# Side-chain swaps in a minibinder for thymidylate kinase

The target is thymidylate kinase from Thermotogota.

Target sequence: MFISFEGIDGSGKSTQVALFREYLERNSMEYVFIREPGGTQAGEDIREILLHNEYKLFPETELLLFMASRAQIVREVIIPALKKKKLVLADRFLDSSVAYQGYGRGLSIQMVTTLNEFSTGGVTPHLTLFIDVPVDVAVKRMRREMKHDKIEMESLDFFKRVRQGYLELAKRDPKRILVIDGTMSVEKIHEQVVKEFLLCLKKLGHGL

Starting binder sequence: MAKVDFGRLYMLVQLQNDDDDVYPVLIRAAKEVQRQAESKDGKKKKETNAQVMKRVLKEHKKEKKRDEALRKRR

Co-folded model of the target and the binder:
């Protein structure tokens, strides 16, 4: 089973991933945790190119580098793990490319979607948990107060586009992408995460 | 004026920063990128987004360590 977590920063996604990993470990469930870009030798080198260049990379180049890392980790790590009936856990995956690179950054959503299909060979998470919060809630969690200057307002607009992108993805694929109310307590969100995970395992006929 | 690429700046902070404080770092970097783009001093070398983010993140980490040290002493 392949499960991914999605959400904007400040949504509580990272907390929920950590709690879910603890749940799996407490229940002696083996899993592979995915990091992108990276998680393969080629992917780590791609990560270095994205971070440490002395030259300007264009947005198209950056997107293609992300997709190259994804193509490698899918074939080197994800597919073999799924064939061995291991759990694969991703803290963000292909949906984040559509939300951030497409809706947020303004690259063609159709192109990002096509590159996702090409890079993954059609491999997608069986379950994607989108931890949804209003953008103002997310920003307050990260900073406690907002200033109303031009740059901060533009950043809100960016995150609003990203959140809207996730909501659109969930509307198009509601059986795979489940929206979780990120304004609930940490404990209640975690309980829902575990509930949806177990329901998905049952539907796939996976034994624990 | 110059348009700040939040998508690129977000990517840069995400790849270098493990979790919290993403928003303060992002905003600080975005303001610096805009300040450099609006500067009329054509003699000064402009930093790339990657160079700005690396410097801003380094400064942020130093400030965080100093603030923690001050709290522990008092």
């Amino acid at each position: 089973m392949f499960i991914s977590f999605e959400g904007i920063d400040g949504s509580g996604k990272s907390t929920q991933v950590a709690l879910f990993r603890e749940y799996l470990e407490r229940n002696s469930m083996e899993y592979v945790f995915i990091r992108e870009p990276g998680g393969t030798q080629a992917g780590e080198d791609i990560r270095e190119i994205l971070l440490h260049n002395e030259y300007k990379l264009f947005p198209e180049t950056e997107l293609l580098l992300f997709m190259a890392s994804r193509a490698q980790i899918v074939r080197e790590v994800i597919i073999p793990a799924l064939k061995k009936k291991k759990l694969v856990l991703a803290d963000r995956f292909l949906d984040s490319s559509v939300a951030y690179q497409g809706y947020g950054r303004g690259l063609s959503i159709q192109m990002v979607t096509t590159l996702n299909e090409f890079s993954t060979g059609g491999v997608t998470p069986h379950l994607t948990l989108f931890i949804d919060v209003p953008v103002d809630v997310a920003v307050k969690r990260m900073r406690r107060e907002m200033k109303h200057d031009k740059i901060e307002m533009e950043s809100l607009d960016f995150f609003k586009r990203v959140r809207q992108g996730y909501l659109e993805l969930a509307k198009r694929d509601p059986k795979r992408i489940l929206v979780i109310d990120g304004t609930m307590s940490v404990e209640k969100i975690h309980e829902q995460v575990v509930k949806e995970f177990l329901l998905c395992l049952k539907k796939l006929g996976h034994g624990l | 004026m110059a348009k700040v690429d939040f998508g690129r700046l977000y990517m840069l902070v995400q790849l270098q920063n493990d979790d919290d404080d993403v928003y303060p770092v992002l905003i600080r970097a975005a303001k610096e990128v805009q300040r450099q783009a609006e500067s009329k001093d054509g003699k000064k070398k402009k930093e790339t987004n990657a160079q700005v983010m690396k410097r801003v993140l380094k400064e942020h980490k130093k400030e965080k360590k100093r603030d923690e040290a001050l709290r522990k002493r008092r």

All structures and effects on binding described here are computed, not measured.

## L15M

Swapping the binder's Leu15, in helix 1, for methionine is predicted to be neutral. Both residues lie against the target's Pro37, Arg47, Leu50 and Leu51 and make a backbone hydrogen bond to Arg47. This largely nonpolar patch seems to accept either shape. The starting design remains the running best.

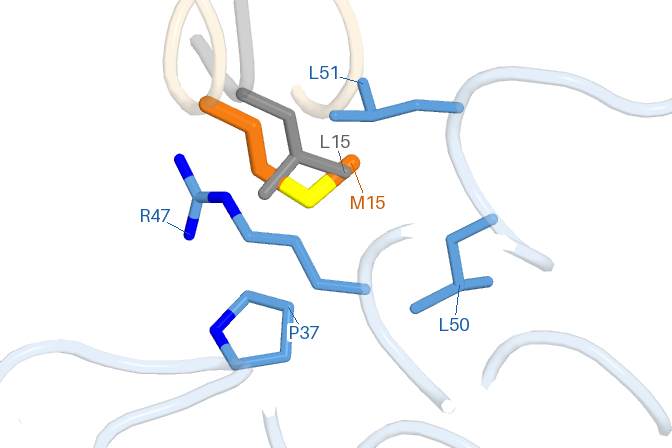
L15M, with the old side chain gray, the new one orange, and target Pro37, Arg47, Leu50 and Leu51 blue. Only one of the repeated predictions is pictured each time, with dashes for its possible hydrogen bonds; the text counts only contacts that most of the models share.

## F6Y

With tyrosine replacing Phe6 in helix 1, predicted affinity is about the same. The ring still rests on the target's Glu154, Ser155 and Phe158, and adds hydrogen bonds to Glu154 and the Ile151 backbone. These may only repay the cost of taking the hydroxyl out of water. Phe6 stays.

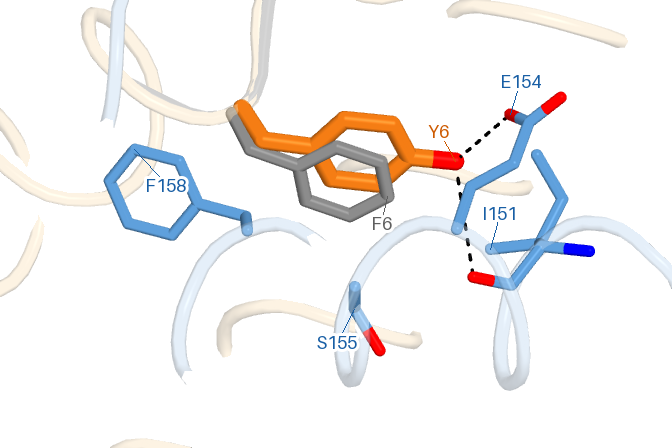
F6Y beside target Ile151, Glu154, Ser155 and Phe158.

## K31R

Exchanging Lys31 in helix 2 for arginine leaves the modelled interaction essentially unchanged. Arginine keeps the salt bridge to target Asp149 and the contact with Ile151, and also pairs with Glu152. Surface ion pairs compete with water, which may explain the lack of gain. The swap is dropped.

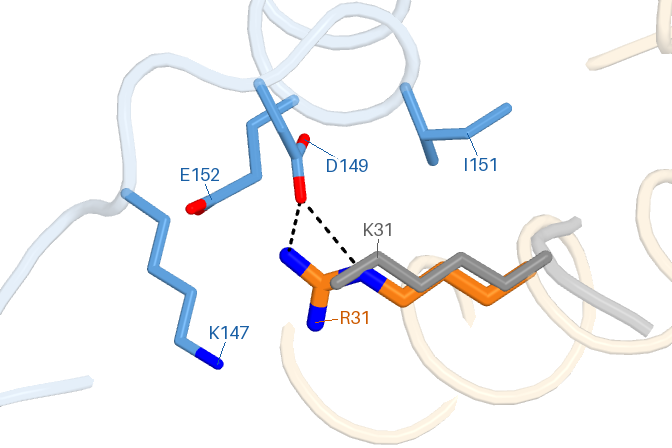
K31R with target Lys147, Asp149, Ile151 and Glu152.

## Q51R

The variant with arginine for Gln51, in helix 3, is expected to bind much like the running best and is set aside. Either side chain only grazes the target's Glu54, so the new positive charge finds no firm partner.

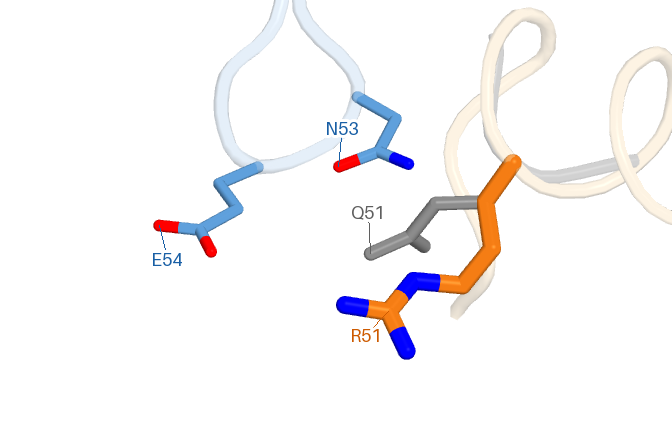
Q51R near target Asn53 and Glu54.

## I27V

Shortening Ile27 in helix 2 to valine has little effect on predicted affinity. Contact with target Glu152 becomes marginal. Meanwhile the binder's Tyr23 trades its hydrogen bond to target Ser155 for one to the Glu152 backbone and settles against Ser155 and Leu156, perhaps compensating. Ile27 is retained.

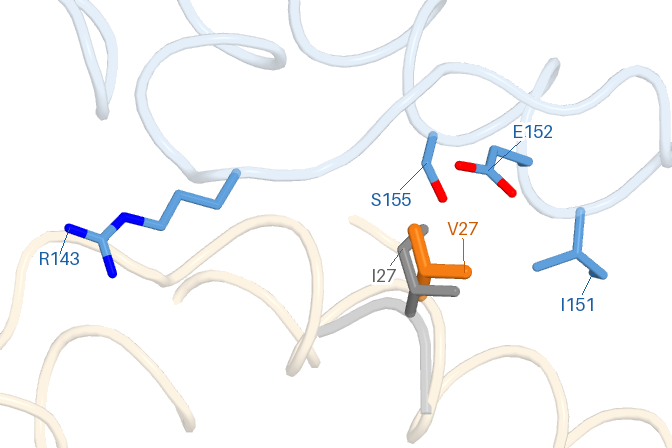
I27V among target Arg143, Ile151, Glu152 and Ser155.

## L15R

When Leu15 in helix 1 becomes arginine, predicted affinity decreases. Arginine hydrogen-bonds to the backbone of target Glu36 and reaches Phe66, but gives up leucine's packing against Arg47 and Leu50. Since methionine is tolerated here, the likely problem is a charge in a mostly nonpolar site. Leucine stays.

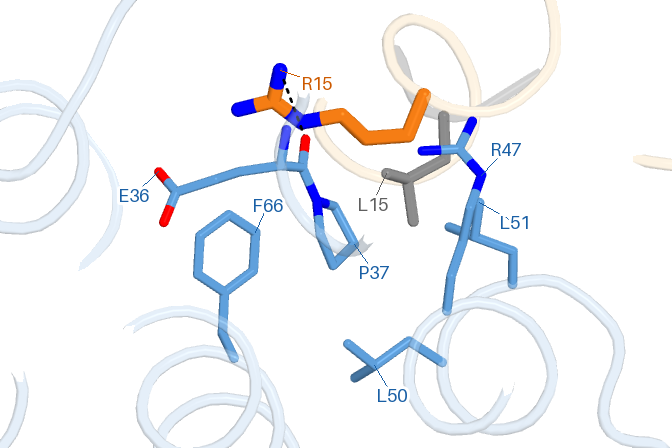
L15R with target Glu36, Pro37, Arg47, Leu50, Leu51 and Phe66.

## Y10I

Replacing Tyr10 in helix 1 with isoleucine gives a better predicted binder. Tyrosine's hydrogen bonds to the target's Asp9 and Arg92 disappear, while contact with its aromatic Tyr100, Phe158 and Phe159 persists. The binder's Gln14 now touches and hydrogen-bonds to target Asp9. A smaller hydrophobic residue plausibly satisfies the aromatic cluster while freeing Asp9 for another partner. This variant becomes the running best.

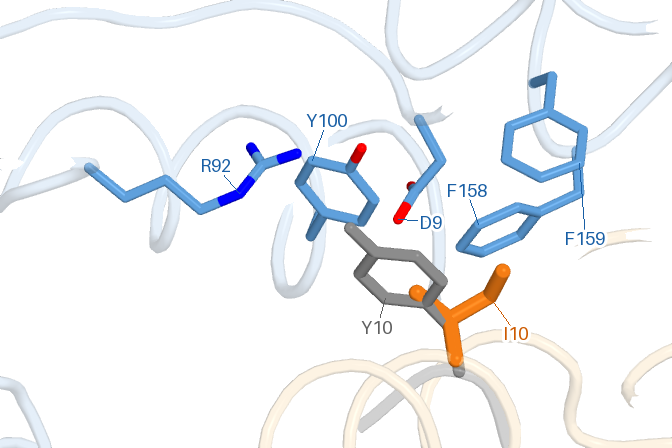
Y10I amid target Asp9, Arg92, Tyr100, Phe158 and Phe159.

## D19E

Lengthening Asp19 to glutamate, in the loop after helix 1, is predicted to be neutral. Aspartate hydrogen-bonds to target Ser14 but sits near the like-charged Asp9; glutamate makes no lasting contact. Losing an attraction and a repulsion together may cancel out. Asp19 is kept.

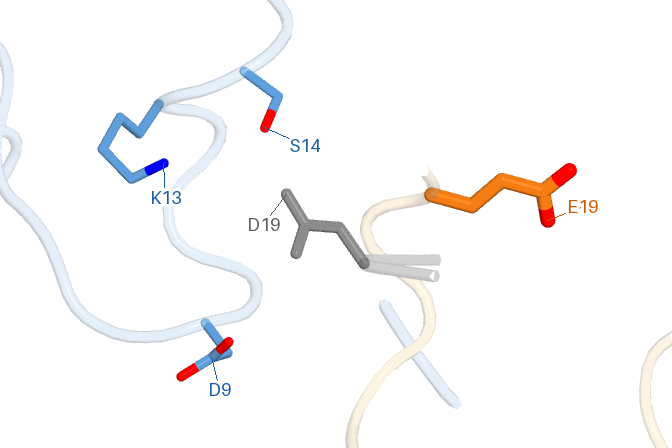
D19E near target Asp9, Lys13 and Ser14.

## A50V

Predicted affinity holds steady when valine replaces Ala50 in helix 3. The larger side chain meets the target's Leu51 and Asn53, which alanine only brushes, and the binder's Lys54 gains hydrogen bonds to both. Some packing by binder Arg8 and Gln14 is lost, possibly offsetting this. The swap is not adopted.

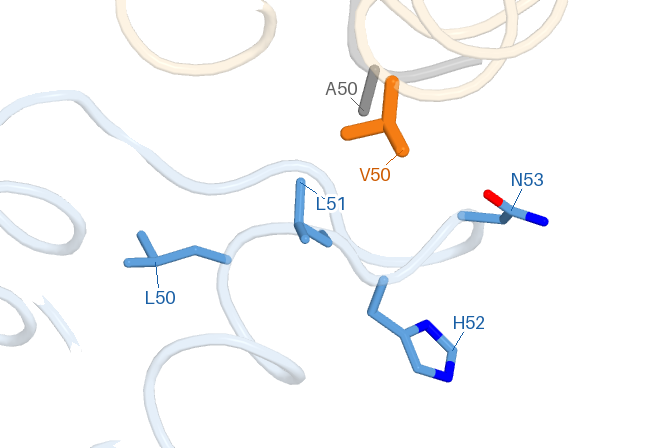
A50V beside target Leu50, Leu51, His52 and Asn53.

## D5E

Glutamate in place of Asp5, just before helix 1, makes a comparable predicted binder. The salt bridge to target Arg105 fades to a glancing contact, which suggests that this pair contributes little. The running best keeps Asp5.

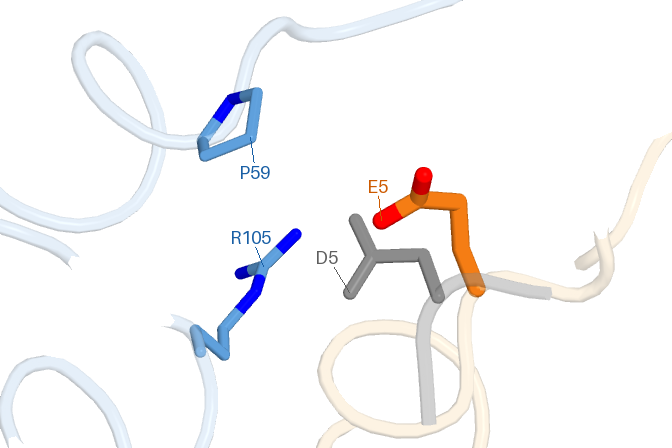
D5E with target Pro59 and Arg105.

## F6Y, L15M and V22N

This variant combines F6Y and L15M in helix 1 with V22N in helix 2, and the modelled interaction gets stronger. Tyr6 again hydrogen-bonds to target Glu154 and the Ile151 backbone. Met15 reaches target Leu50, a contact that leucine lacks in the running best. Asn22 keeps valine's contact with target Asp9 and adds a hydrogen bond, as suits an amide beside a carboxylate. In the binder's loop, Asp18 gains a hydrogen bond to target Ser14, and Asp19 pairs backbone to backbone with target Gly10.

The first two swaps are neutral singly in the starting design, which hints at Asn22 or a joint effect, but no variant isolates V22N. All three join Y10I in the running best.

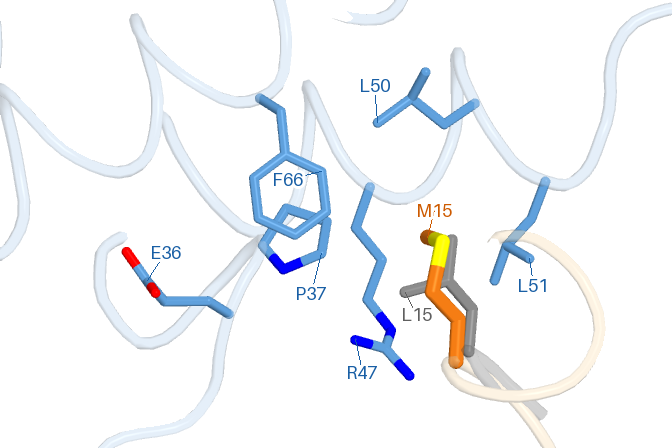
L15M with target Glu36, Pro37, Arg47, Leu50, Leu51 and Phe66.

## T48M

Swapping Thr48, in the loop before helix 3, for methionine leaves predicted affinity about level. Methionine still lies along the target's Glu54 and Tyr55 and extends to Lys56, but forfeits the hydrogen bond to the Asn53 backbone. The trade appears even, and Thr48 stays.

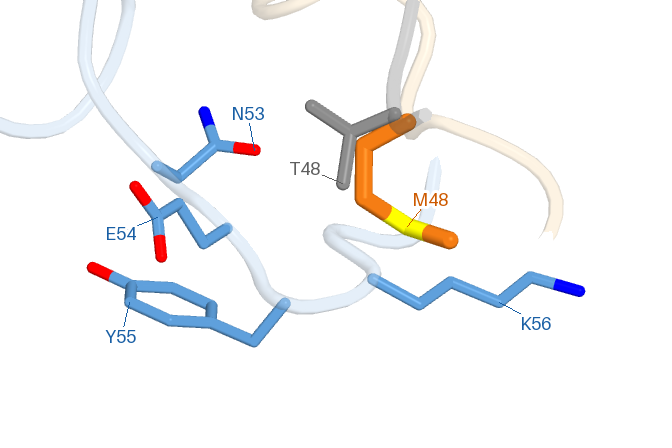
T48M alongside target Asn53, Glu54, Tyr55 and Lys56.

## Y6F, M15Q and D19E

With Y6F and M15Q in helix 1 and D19E in the following loop, the variant is expected to be a far weaker binder and is discarded. It cannot be placed reliably on the target, so only the old contacts offer clues. Tyr6 loses its hydrogen-bonding hydroxyl, and a polar amide replaces Met15 at the target's leucine patch. Asp19, which by now forms salt bridges with target Lys13 and Arg92, may no longer tolerate lengthening. No single swap can be blamed.

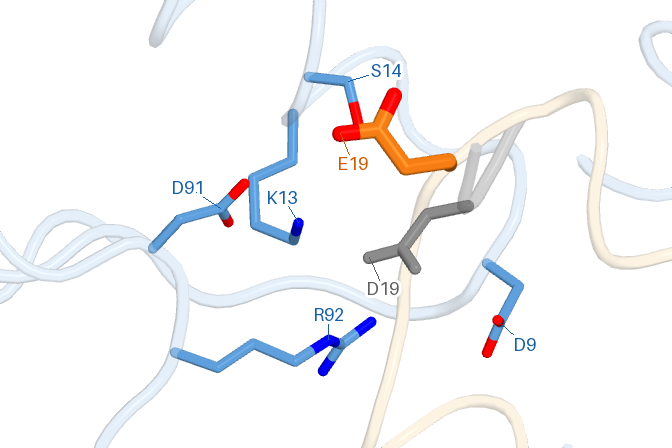
D19E, with the variant laid onto the earlier design's pose, near target Asp9, Lys13, Ser14, Asp91 and Arg92.

## I10K, Q34H and Q51M

Together, I10K in helix 1, Q34H in helix 2 and Q51M in helix 3 are predicted to be deleterious. Lys10 forms a salt bridge with target Asp9, but approaches the positive Arg92 and leaves Phe159. The binder's Gln14 also loses its hydrogen bonds to target Asp9 and Tyr100. His34 preserves the contact with target Ile151, and Met51 leans on target Asn53. The disruption centres on position 10, although the swaps' effects cannot be separated. None is kept.

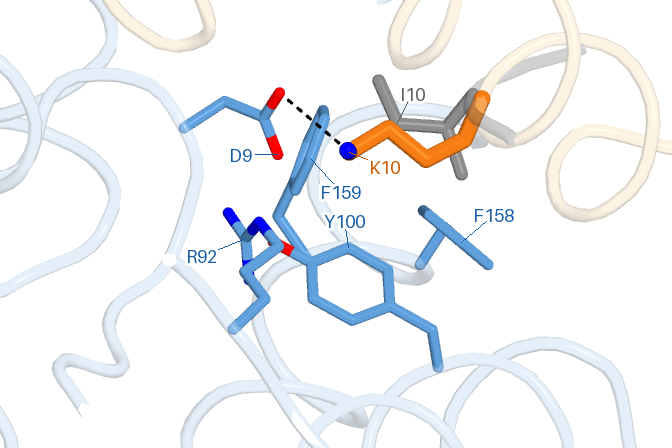
I10K amid target Asp9, Arg92, Tyr100, Phe158 and Phe159.

## A30F

Enlarging Ala30 in helix 2 to phenylalanine yields a poorer predicted binder. The ring touches target Ser155 as well as Ile151, but the binder's Tyr6 loses its hydrogen bond to the Ile151 backbone, and Ile10 parts from target Asp9. The added bulk probably disturbs an already close fit. Alanine remains.

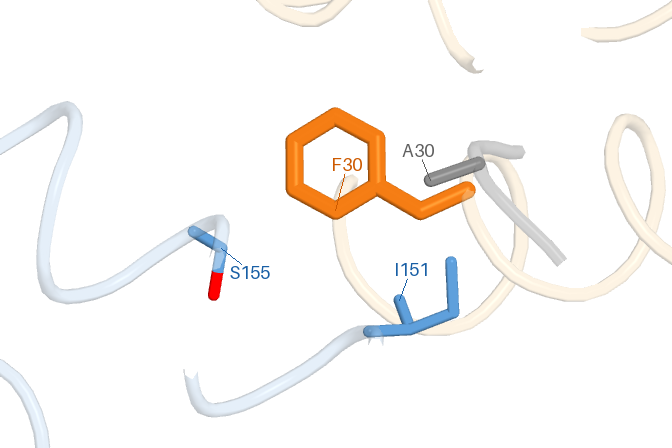
A30F against target Ile151 and Ser155.

## G7N

The modelled interaction gets weaker when asparagine replaces Gly7 in helix 1. Glycine only skims the target's Gln101, Arg105 and Phe158; asparagine presses on the latter two and hydrogen-bonds to Arg105 and the Tyr100 backbone. However, the binder's Arg8 shifts its hydrogen bond from the backbone of target Leu57 to that of Leu50, and binder Asp18 releases target Ser14. Crowding may outweigh the new bonds, and Gly7 stays.

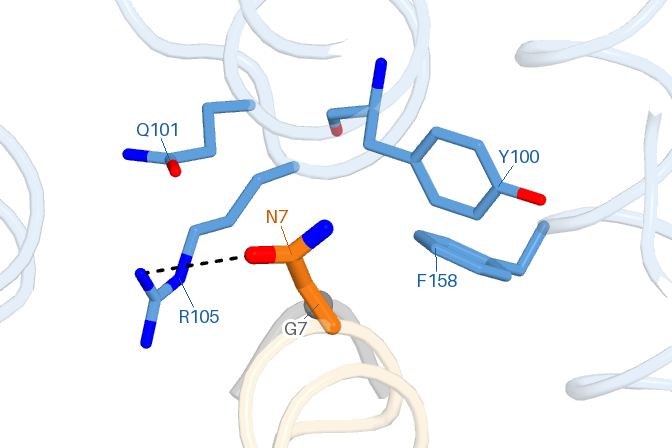
G7N with target Tyr100, Gln101, Arg105 and Phe158.

## The resulting design

The best design overall carries F6Y, Y10I, L15M and V22N. It is a far better predicted binder than the start, and its interface is modelled with confidence.

Final binder sequence: MAKVDYGRLIMLVQMQNDDDDNYPVLIRAAKEVQRQAESKDGKKKKETNAQVMKRVLKEHKKEKKRDEALRKRR

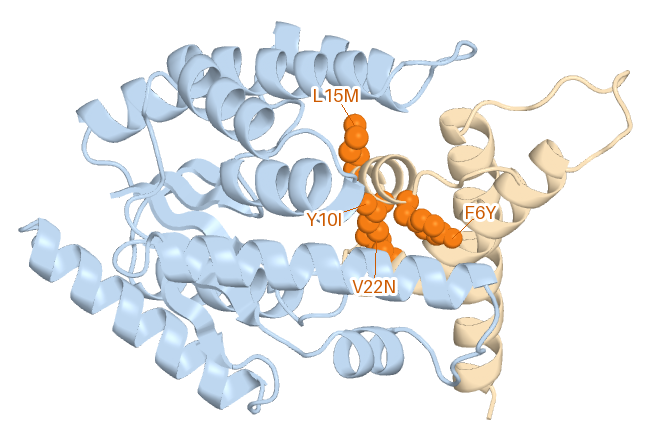
The whole final complex, with the target pale blue, the binder pale orange and the side chains that differ from the start as orange spheres.

## What this target wants from a binder

The predictions favor hydrophobic anchors along binder helix 1: isoleucine at position 10 against target Tyr100, Phe158 and Phe159, methionine or leucine at 15 by target Pro37 and Leu51, and an aromatic ring at 6 on target Phe158. In helix 2, Tyr23 and Leu26 also cover target Phe159, though neither is varied.

Around target residues 9 to 14, the favored design is polar. The binder's Gln14 and Asn22 offer amides to target Asp9, while its aspartates at 18 to 20 engage target Gly10, Gly12, Lys13, Ser14 and Arg92.

The predictions also favor keeping the binder's Gly7 and Ala30 small and avoiding arginine at 15. Lysine at 10, glutamine at 15 and a longer side chain at a salt-bridged position 19 are suspect, but only from combined swaps. Extra salt bridges or packing at positions 31, 48 and 50 bring no predicted gain.